User: The target is a Sigma-70 family RNA polymerase sigma factor from Bacteroidota: MKSDNRKVATFEEKRRALQEVYTSDFYAILFKHAIIRLKTFFGIKYNYQKGFRGIMIEDMINDTIEAFLREGGRNWYIDKFPDFRKQIISALDSVISNTLNAELDKANETFEILDNDVEMSFDDSDYQSLLSICHDELTAMGATDDELLLFEPYIINGMKRNDLSELLGIGIDELTNIKKRLDRKLPFIKAKLKVLNYEK
The starting design is a 78-residue minibinder: MRKLTKKEQKLIKKYKKNDLPKGLVLKARDALLNGEIDSKEFEKQLKKIAKKKEKKFDKMLDIFGLSKESVKKARKKR

This is the structural model for those sequences.
């Protein structure tokens, strides 16, 4: 008798969910997410006219969505991402990371660097490991997409509200409210890190 | 755009263990290859990037009351 636990949604479930979530509002969230991701995770301030090395965020978003539209393309891992929006954001993160890795490789000699050319898991360091746990905990606590994206630049890096407002077009009052919600979540992240033996 | 010398490749590899932000490294490398900066300035920029990354780690450690040693030990177990 087969298990009732499923890890992957069917193609029809994925297609229907995509039709439901892929609105103009969600597209705007994906675009903002990509801008933040480039800045906070990779140190790139995106140029709206030139893109990044000729690659536009719109193209990366379209590639991500097309991969979900295609039968045999990207899966919806429903056990890991019950909210399909988060699956799409995770896939966009992978597309951004892969694009940057490919661009970095184009300028390198071929020997050892190509052998270590890898997805984000090979770039794990003490900092990135902690950041990943923080993002997982924020997600588990129901953090909004804006809270997740602003955690590193706003809370960790201490970017000023004016700079974030210029980068993203988010109002100062909204940024203040986002910081308040993130600040309230910090003690719970600290408690989780203690459970995971990160604290001495 | 020219190719990286062996020395310049070693600089990137040397700082790889500091988990440098790839976008900043790429920007500095483009400037080097386009002749906007020389190898000395390239190394200086990689050092600045590494120091900025270290400050980010220190800030995260401070926020959560952690040490570099405790993080390394916990990650090793996971």
């Amino acid at each position: 008798m087969k298990s009732d636990n499923r890890k992957v949604a069917t193609f029809e479930e994925k297609r229907r969910a995509l039709q439901e979530v892929y609105t103009s509002d969600f597209y705007a969230i994906l675009f903002k997410h990509a801008i933040i991701r480039l800045k906070t995770f990779f140190g790139i301030k995106y140029n709206y006219q030139k893109g990044f090395r000729g690659i536009m965020i719109e193209d990366m978003i379209n590639d991500t969505i097309e991969a979900f539209l295609r039968e045999g393309g990207r899966n919806w891992y429903i056990d890991k991402f019950p909210d399909f929006r988060k699956q799409i954001i995770s896939a966009l993160d992978s597309v951004i990371s892969n694009t940057l890795n490919a661009e970095l490789d184009k300028a390198n000699e071929t020997f050892e660097i190509l052998d270590n050319d890898v997805e984000m898991s090979f770039d794990d360091s003490d900092y990135q490991s902690l950041l990943s746990i923080c993002h997982d905990e924020l997600t588990a606590m129901g953090a909004t997409d804006d809270e997740l994206l602003l955690f590193e630049p706003y809370i960790i890096n201490g970017m000023k509200r004016n700079d974030l407002s210029e980068l993203l077009g988010i109002g100062i009052d909204e940024l203040t409210n986002i910081k308040k919600r993130l600040d309230r979540k910090l003690p719970f992240i600290k408690a989780k890190l203690k459970v995971l033996n990160y604290e001495k | 755009m020219r190719k990286l010398t062996k020395k310049e490749q070693k600089l990137i590899k040397k700082y790889k263990k500091n988990d440098l932000p790839k976008g900043l490294v790429l920007k500095a490398r483009d400037a080097l290859l386009n002749g906007e900066i020389d190898s000395k300035e390239f190394e200086k920029q990689l050092k600045k990037i590494a120091k900025k990354k270290e400050k980010k780690f220190d800030k995260m450690l401070d926020i959560f009351g952690l040490s570099k040693e405790s993080v390394k030990k916990a990650r090793k177990k996971r």
Where does it sit?

Model: All structures and binding effects here are model predictions, not experimental findings. Binder helix 2 lies against target F42, F52, R53 and L104. On binder helix 3, M60 meets target Y127, L130 and L131, while F64 sits among target C134, F151, L186, I189, K190 and L193. Binder helix 4 covers target D126 and Y198.

User: If we introduce L26Y+R29Q+F57Y+A74M, should we expect the binder to improve?

Model: No, expect no meaningful change. The binder shifts, and its Y26 keeps target L104 but leaves F52 and R53. Binder M74 trades target Y198 for L196, while binder Y57 keeps the phenylalanine's partners. The start remains the running best.

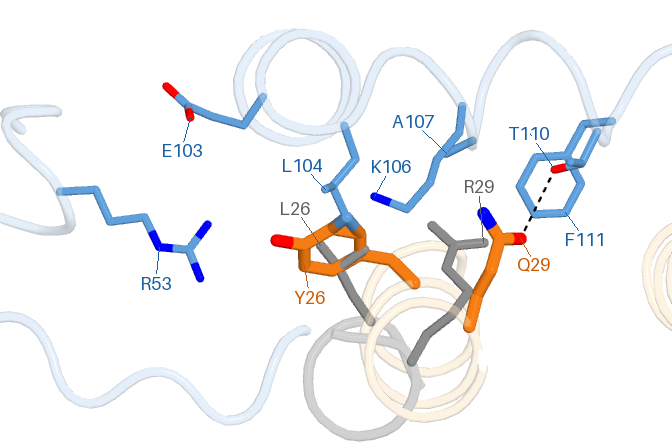
L26Y+R29Q near target R53, L104 and F111, with old side chains gray, new ones orange and target residues blue. Dashes in these pictures mark polar contacts in a single prediction; the text follows the consensus of the predictions, so the two can differ.

User: Does the L4G+R29E+K72R variant hold on to the target more tightly?

Model: Seemingly not; its predicted grip stays similar. Binder position 29 lets go of target A107, and binder D30 loses its salt bridge to target R53, suggesting that neither contact is essential here.

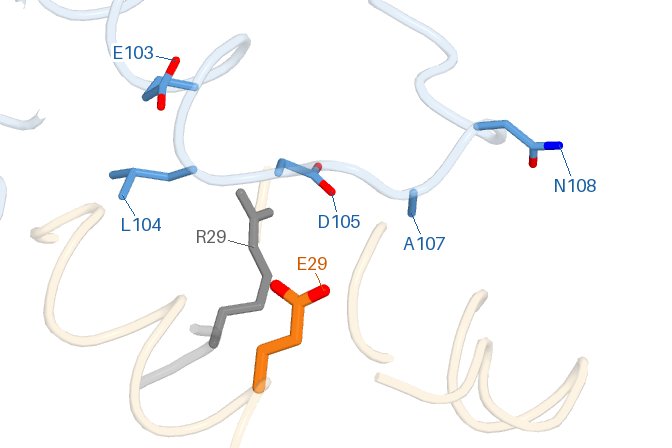
R29E near target L104 and A107.

User: Would L4V+D30K+K59L+A74E be a step backward?

Model: Yes, predicted binding worsens, and no reliable pose emerges. D30K puts a positive charge where aspartate pairs with target R53, and A74E puts a charge against target Y198. Either might be unfavorable.

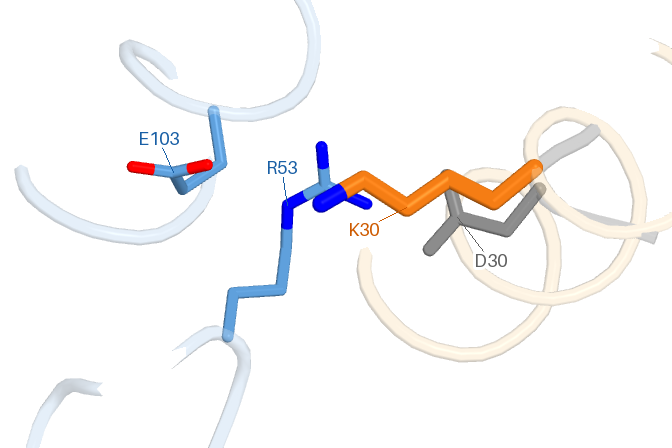
D30K near target R53 and E103, with the variant laid onto the earlier design's pose.

User: Give me a call on L4I+K16T+V71Y: keep, cut, or indifferent?

Model: Cut; modelled binding worsens, and the binder's placement becomes uncertain. Binder V71 fits against target D126, L130 and Y198, where tyrosine may be too bulky.

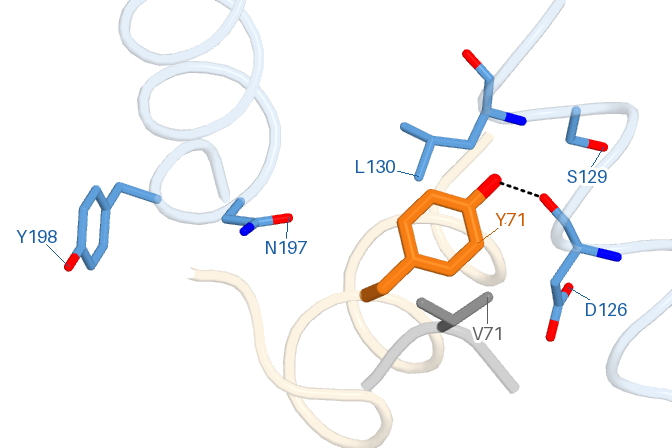
V71Y near target D126, L130 and Y198.

User: Should we expect improvement from F57S+F64R+R75K+R78T?

Model: No, expect a large decline, with no dependable pose. F64R is a likely cause, since it puts a charge into a mostly hydrophobic pocket. However, F57S also removes a ring from target Y127, and R75K alters a partner of target D126.

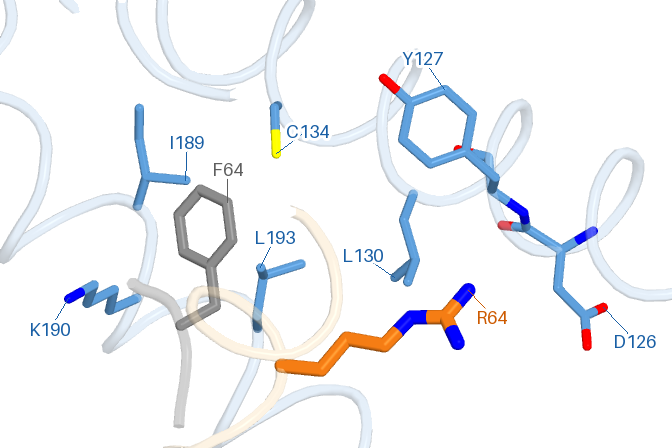
F64R near target C134, I189 and L193.

User: Does L4F+K16N+K72R hold on more tightly?

Model: Seemingly not; the computed grip is similar. Binder F4 reaches target I113, binder N16 grazes target L114, and binder R72 forms a salt bridge with target D126. These additions bring no evident benefit.

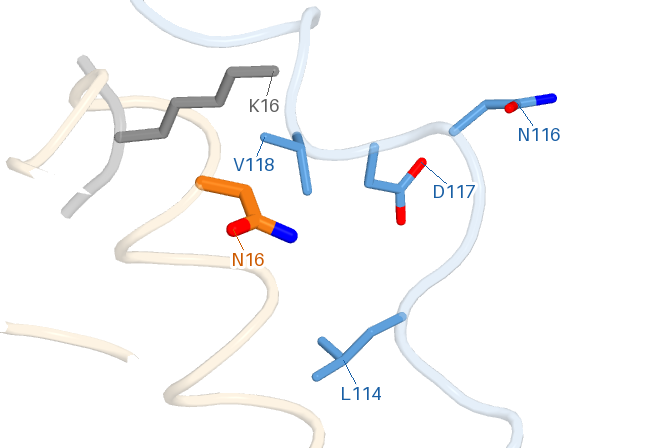
K16N near target L114 and V118.

User: Would K53V+L66M+S67K set the binder back?

Model: Yes, binding is predicted to worsen. Binder L66 rests against target L130, Y198 and E199, and flexible methionine may fit less well. S67K also brings a positive charge near target K200. Without a trustworthy pose, both explanations are tentative.

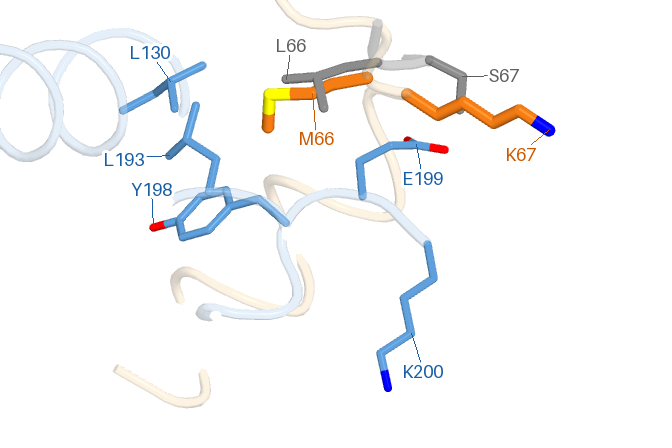
L66M+S67K near target L130, Y198 and K200.

User: Keep, cut, or indifferent on L20M+K53A+F57Y?

Model: Keep; predicted binding improves, making this the running best. Binder M20 reaches target F122, whereas leucine has no steady partner. In the shifted pose, binder D19 meets target Y127 and hydrogen bonds to target Q128. Binder A53 makes no lasting contact and Y57 keeps the same partners, so M20 is a plausible but unproven contributor.

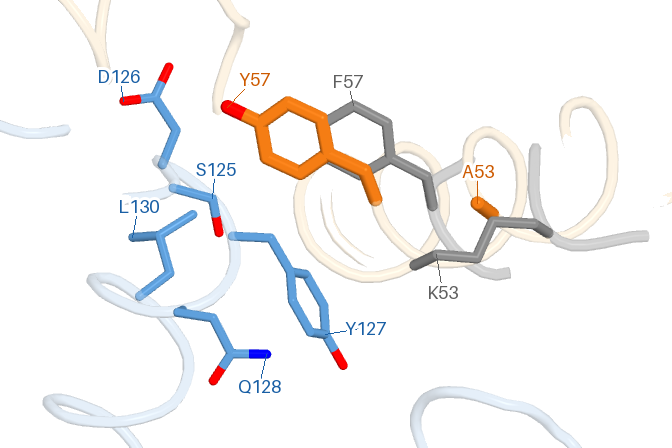
F57Y+K53A near target D126 and Y127.

User: If we add M1H+D19L+L26K+K72H to that, should it improve?

Model: No, expect a decline. Binder K26 gains a salt bridge to target D105, but binder L19 cannot make aspartate's hydrogen bond to target Q128, and binder R75 loses its bridge to target D124. The losses may outweigh the gains.

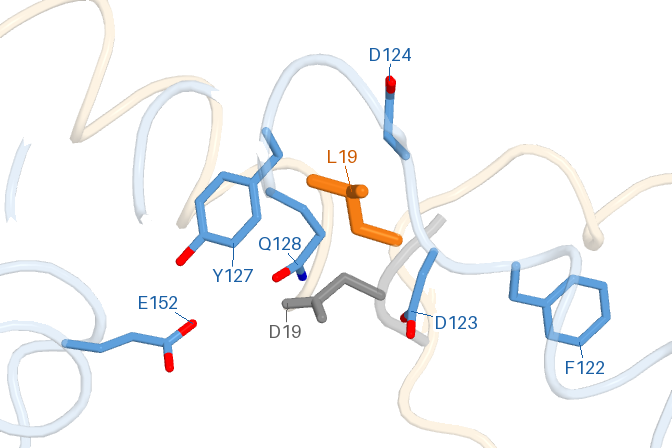
D19L near target D124, Y127 and Q128.

User: Does N18Y+D19L+R75Y tighten the hold?

Model: Seemingly not; the modelled grip loosens. Binder R75 forms salt bridges with target D124 and D126 and hydrogen bonds to the nearby backbone, whereas tyrosine only leans on target S129. This acidic stretch probably prefers arginine, though the pose shifts and binder positions 18 and 19 also change partners.

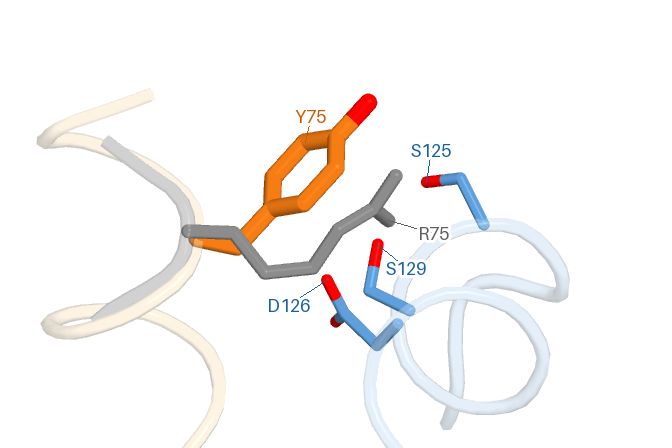
R75Y near target S125, D126 and S129, with the old binder laid onto the new pose.

User: Would K3Q+I12W+G23L+I63Q be a step backward?

Model: Yes, predicted binding worsens. Binder L23 gains packing against target F42, L100 and L104, but glycine's backbone hydrogen bond to target F41 disappears. Binder position 12 loses target L114, and polar Q63 only brushes target L186, which probably suits a hydrophobic partner better.

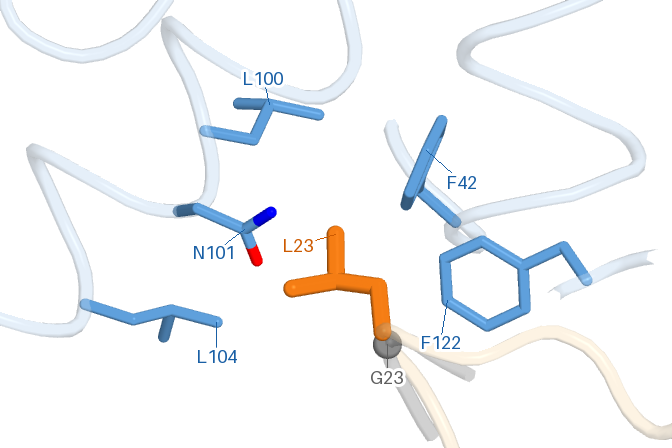
G23L near target F42, L100 and L104, with the old binder laid onto the new pose.

User: What is your call on M20I+L26F+F64L?

Model: Cut; computed binding worsens. Binder L64 keeps target C134 and L193 but loses the rest of the pocket, apparently underfilling it. Binder position 20 also loses target F122, while binder F26 still meets target L104.

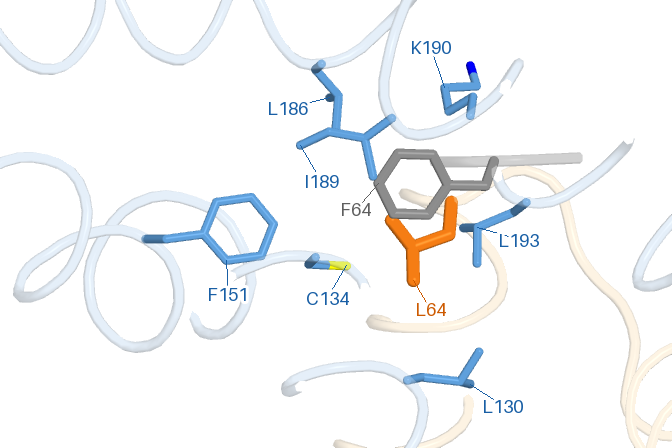
F64L near target C134, F151 and L193.

User: Should we expect L33G+L61M+L66R+S67A to help?

Model: No, expect a steep decline, with no reliable placement. L66R puts a charge where leucine lies against target L130 and Y198, and L33G may destabilize binder helix 2. Their effects cannot be separated.

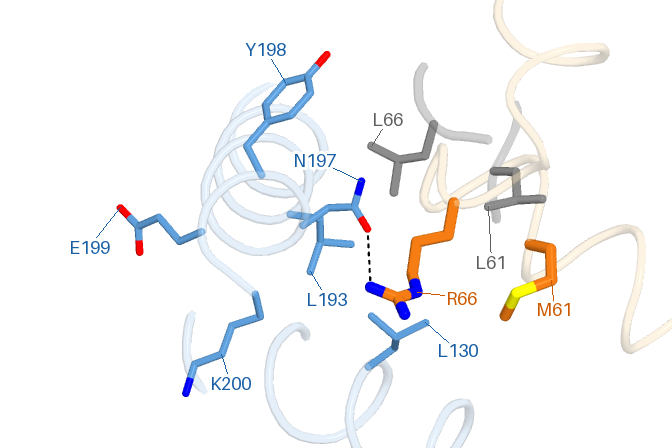
L66R+L61M near target L130 and Y198.

User: Does L26V+R29Y+F64Y grip more tightly?

Model: Seemingly not; the predicted grip loosens greatly, and the pose is unresolved. Burying a hydroxyl in the pocket around target F151 could be costly, although the helix 2 replacements may also contribute.

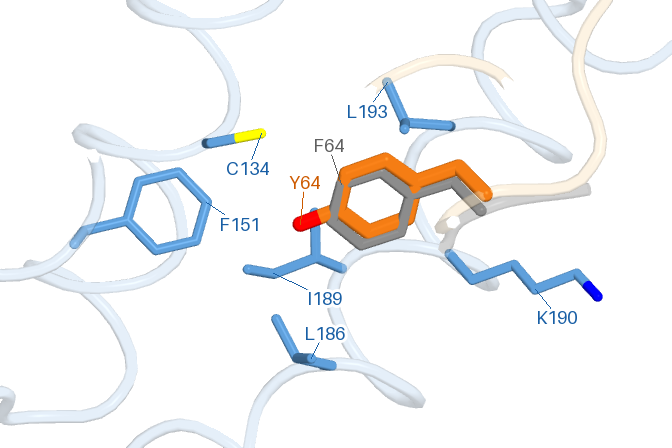
F64Y near target C134, F151 and L186.

User: Would K22L+L26I+K27E+I63F be a step backward?

Model: No, a predicted step forward, and it becomes the running best. Binder position 22 exchanges polar contacts, including a salt bridge to target E119, for packing against target F42 and L100. Binder I26 adds target F52, R53 and E103, and binder F63 extends from target L186 to I155 and I156. Binder position 27 loses its hydrogen bond to target G43, while the shift brings binder K3 and L4 onto target A107. Broader hydrophobic coverage plausibly explains the gain.

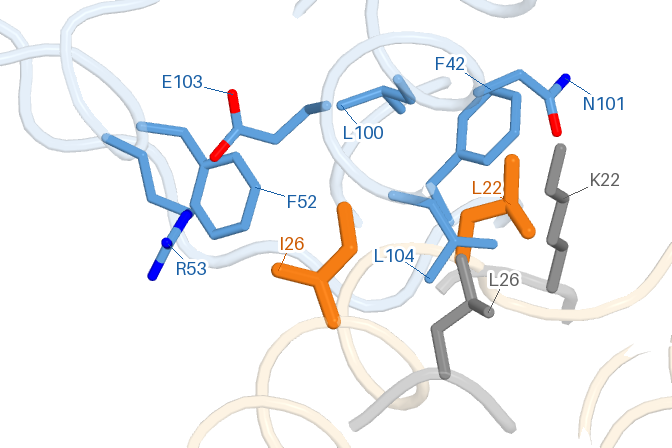
K22L+L26I near target F42, F52, L100 and L104.

User: Keep, cut, or indifferent on adding D19Y+I26L+R78K?

Model: Cut; predicted binding worsens sharply. Binder position 19 loses its hydrogen bond to target S125, position 78 leaves target I133, and binder L22 slips off target L100. Binder L26 keeps isoleucine's partners, so its contacts do not explain the drop.

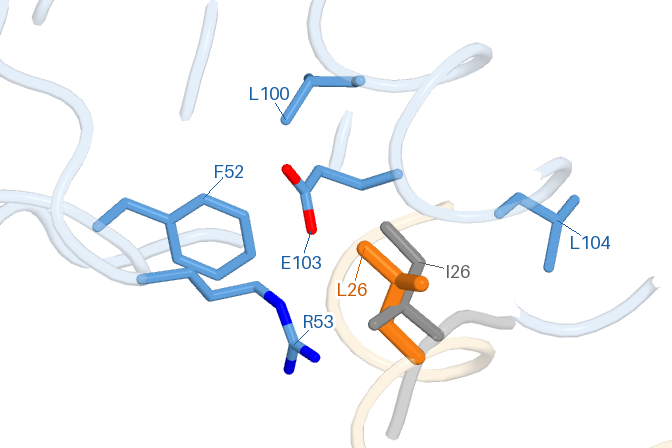
I26L near target F52, R53 and L104.

User: If we introduce Q9M+I26V+F64M, should the binder improve?

Model: No, expect a large decline. The smaller binder V26 retains only target L104, and binder M9 lacks glutamine's contact with target N108. Binder M64 picks up target L130 but loses F151, I156, I189 and K190. Both hydrophobic patches seem less well filled.

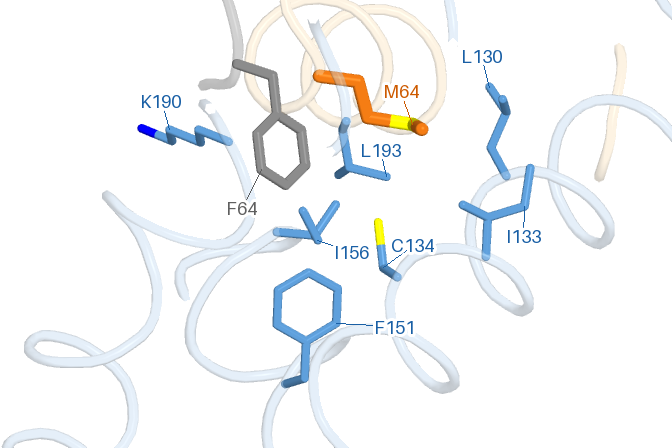
F64M near target L130, C134 and F151.

User: Does K16Y+K56Y+S70V+R78L hold on more tightly?

Model: Seemingly not; the modelled grip is far looser. Binder Y56 hydrogen bonds to target N157 but forfeits lysine's salt bridge to target E152. K16Y and S70V remove hydrogen bonds to target N101 and Y198, and R78L gives up target I133. These combined losses probably matter.

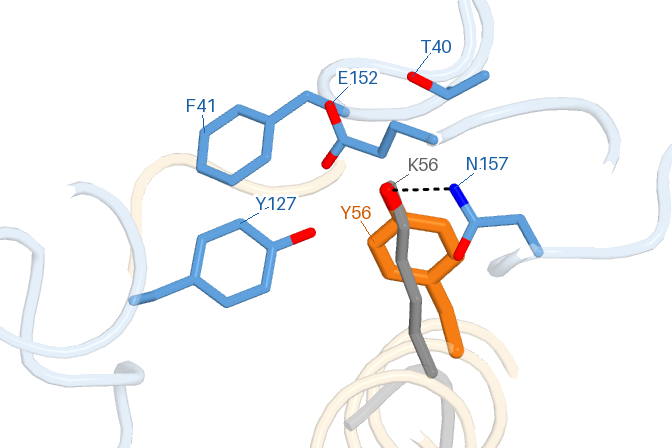
K56Y near target T40, E152 and N157.

User: Which design comes out best, and what does this target want?

Model: The best carries L20M+K53A+F57Y and K22L+L26I+K27E+I63F, and is predicted to bind far better than the start, with a confidently modelled interface.
Its sequence is: MRKLTKKEQKLIKKYKKNDMPLGLVIEARDALLNGEIDSKEFEKQLKKIAKKAEKKYDKMLDFFGLSKESVKKARKKR

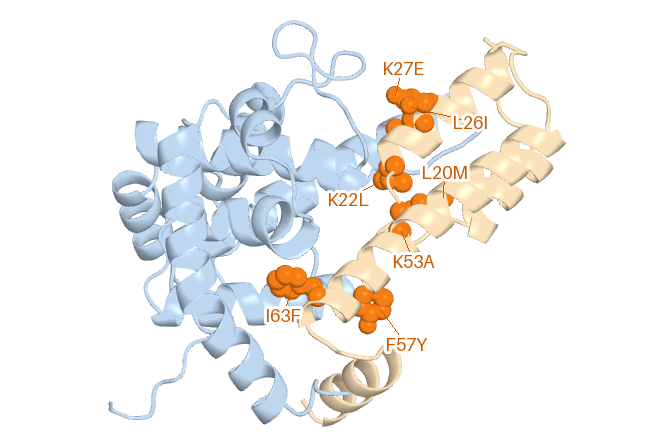
The final complex, with the target pale blue, the binder pale orange and side chains that differ from the start as orange spheres.

Because replacements come in groups, individual preferences are inferences. The predictions favor hydrophobic coverage of two patches. One takes binder F64 in the pocket around target C134, F151 and L193, flanked by binder M60, an aromatic F63 and L66. The other takes binder L22 and I26 against target F42, F52, L100 and L104, with binder G23 hydrogen bonding to the target backbone.

Around these patches, they favor polar partners: binder K56 for target E152, binder R75 for target D126, binder D19 for target S125, and binder S70 for the backbone of target Y198.

They disfavor variants that replace binder F64, even with tyrosine, leucine or methionine, as well as those that replace binder L66, put a bulky ring at position 71, or trade those polar partners for aliphatic or aromatic side chains.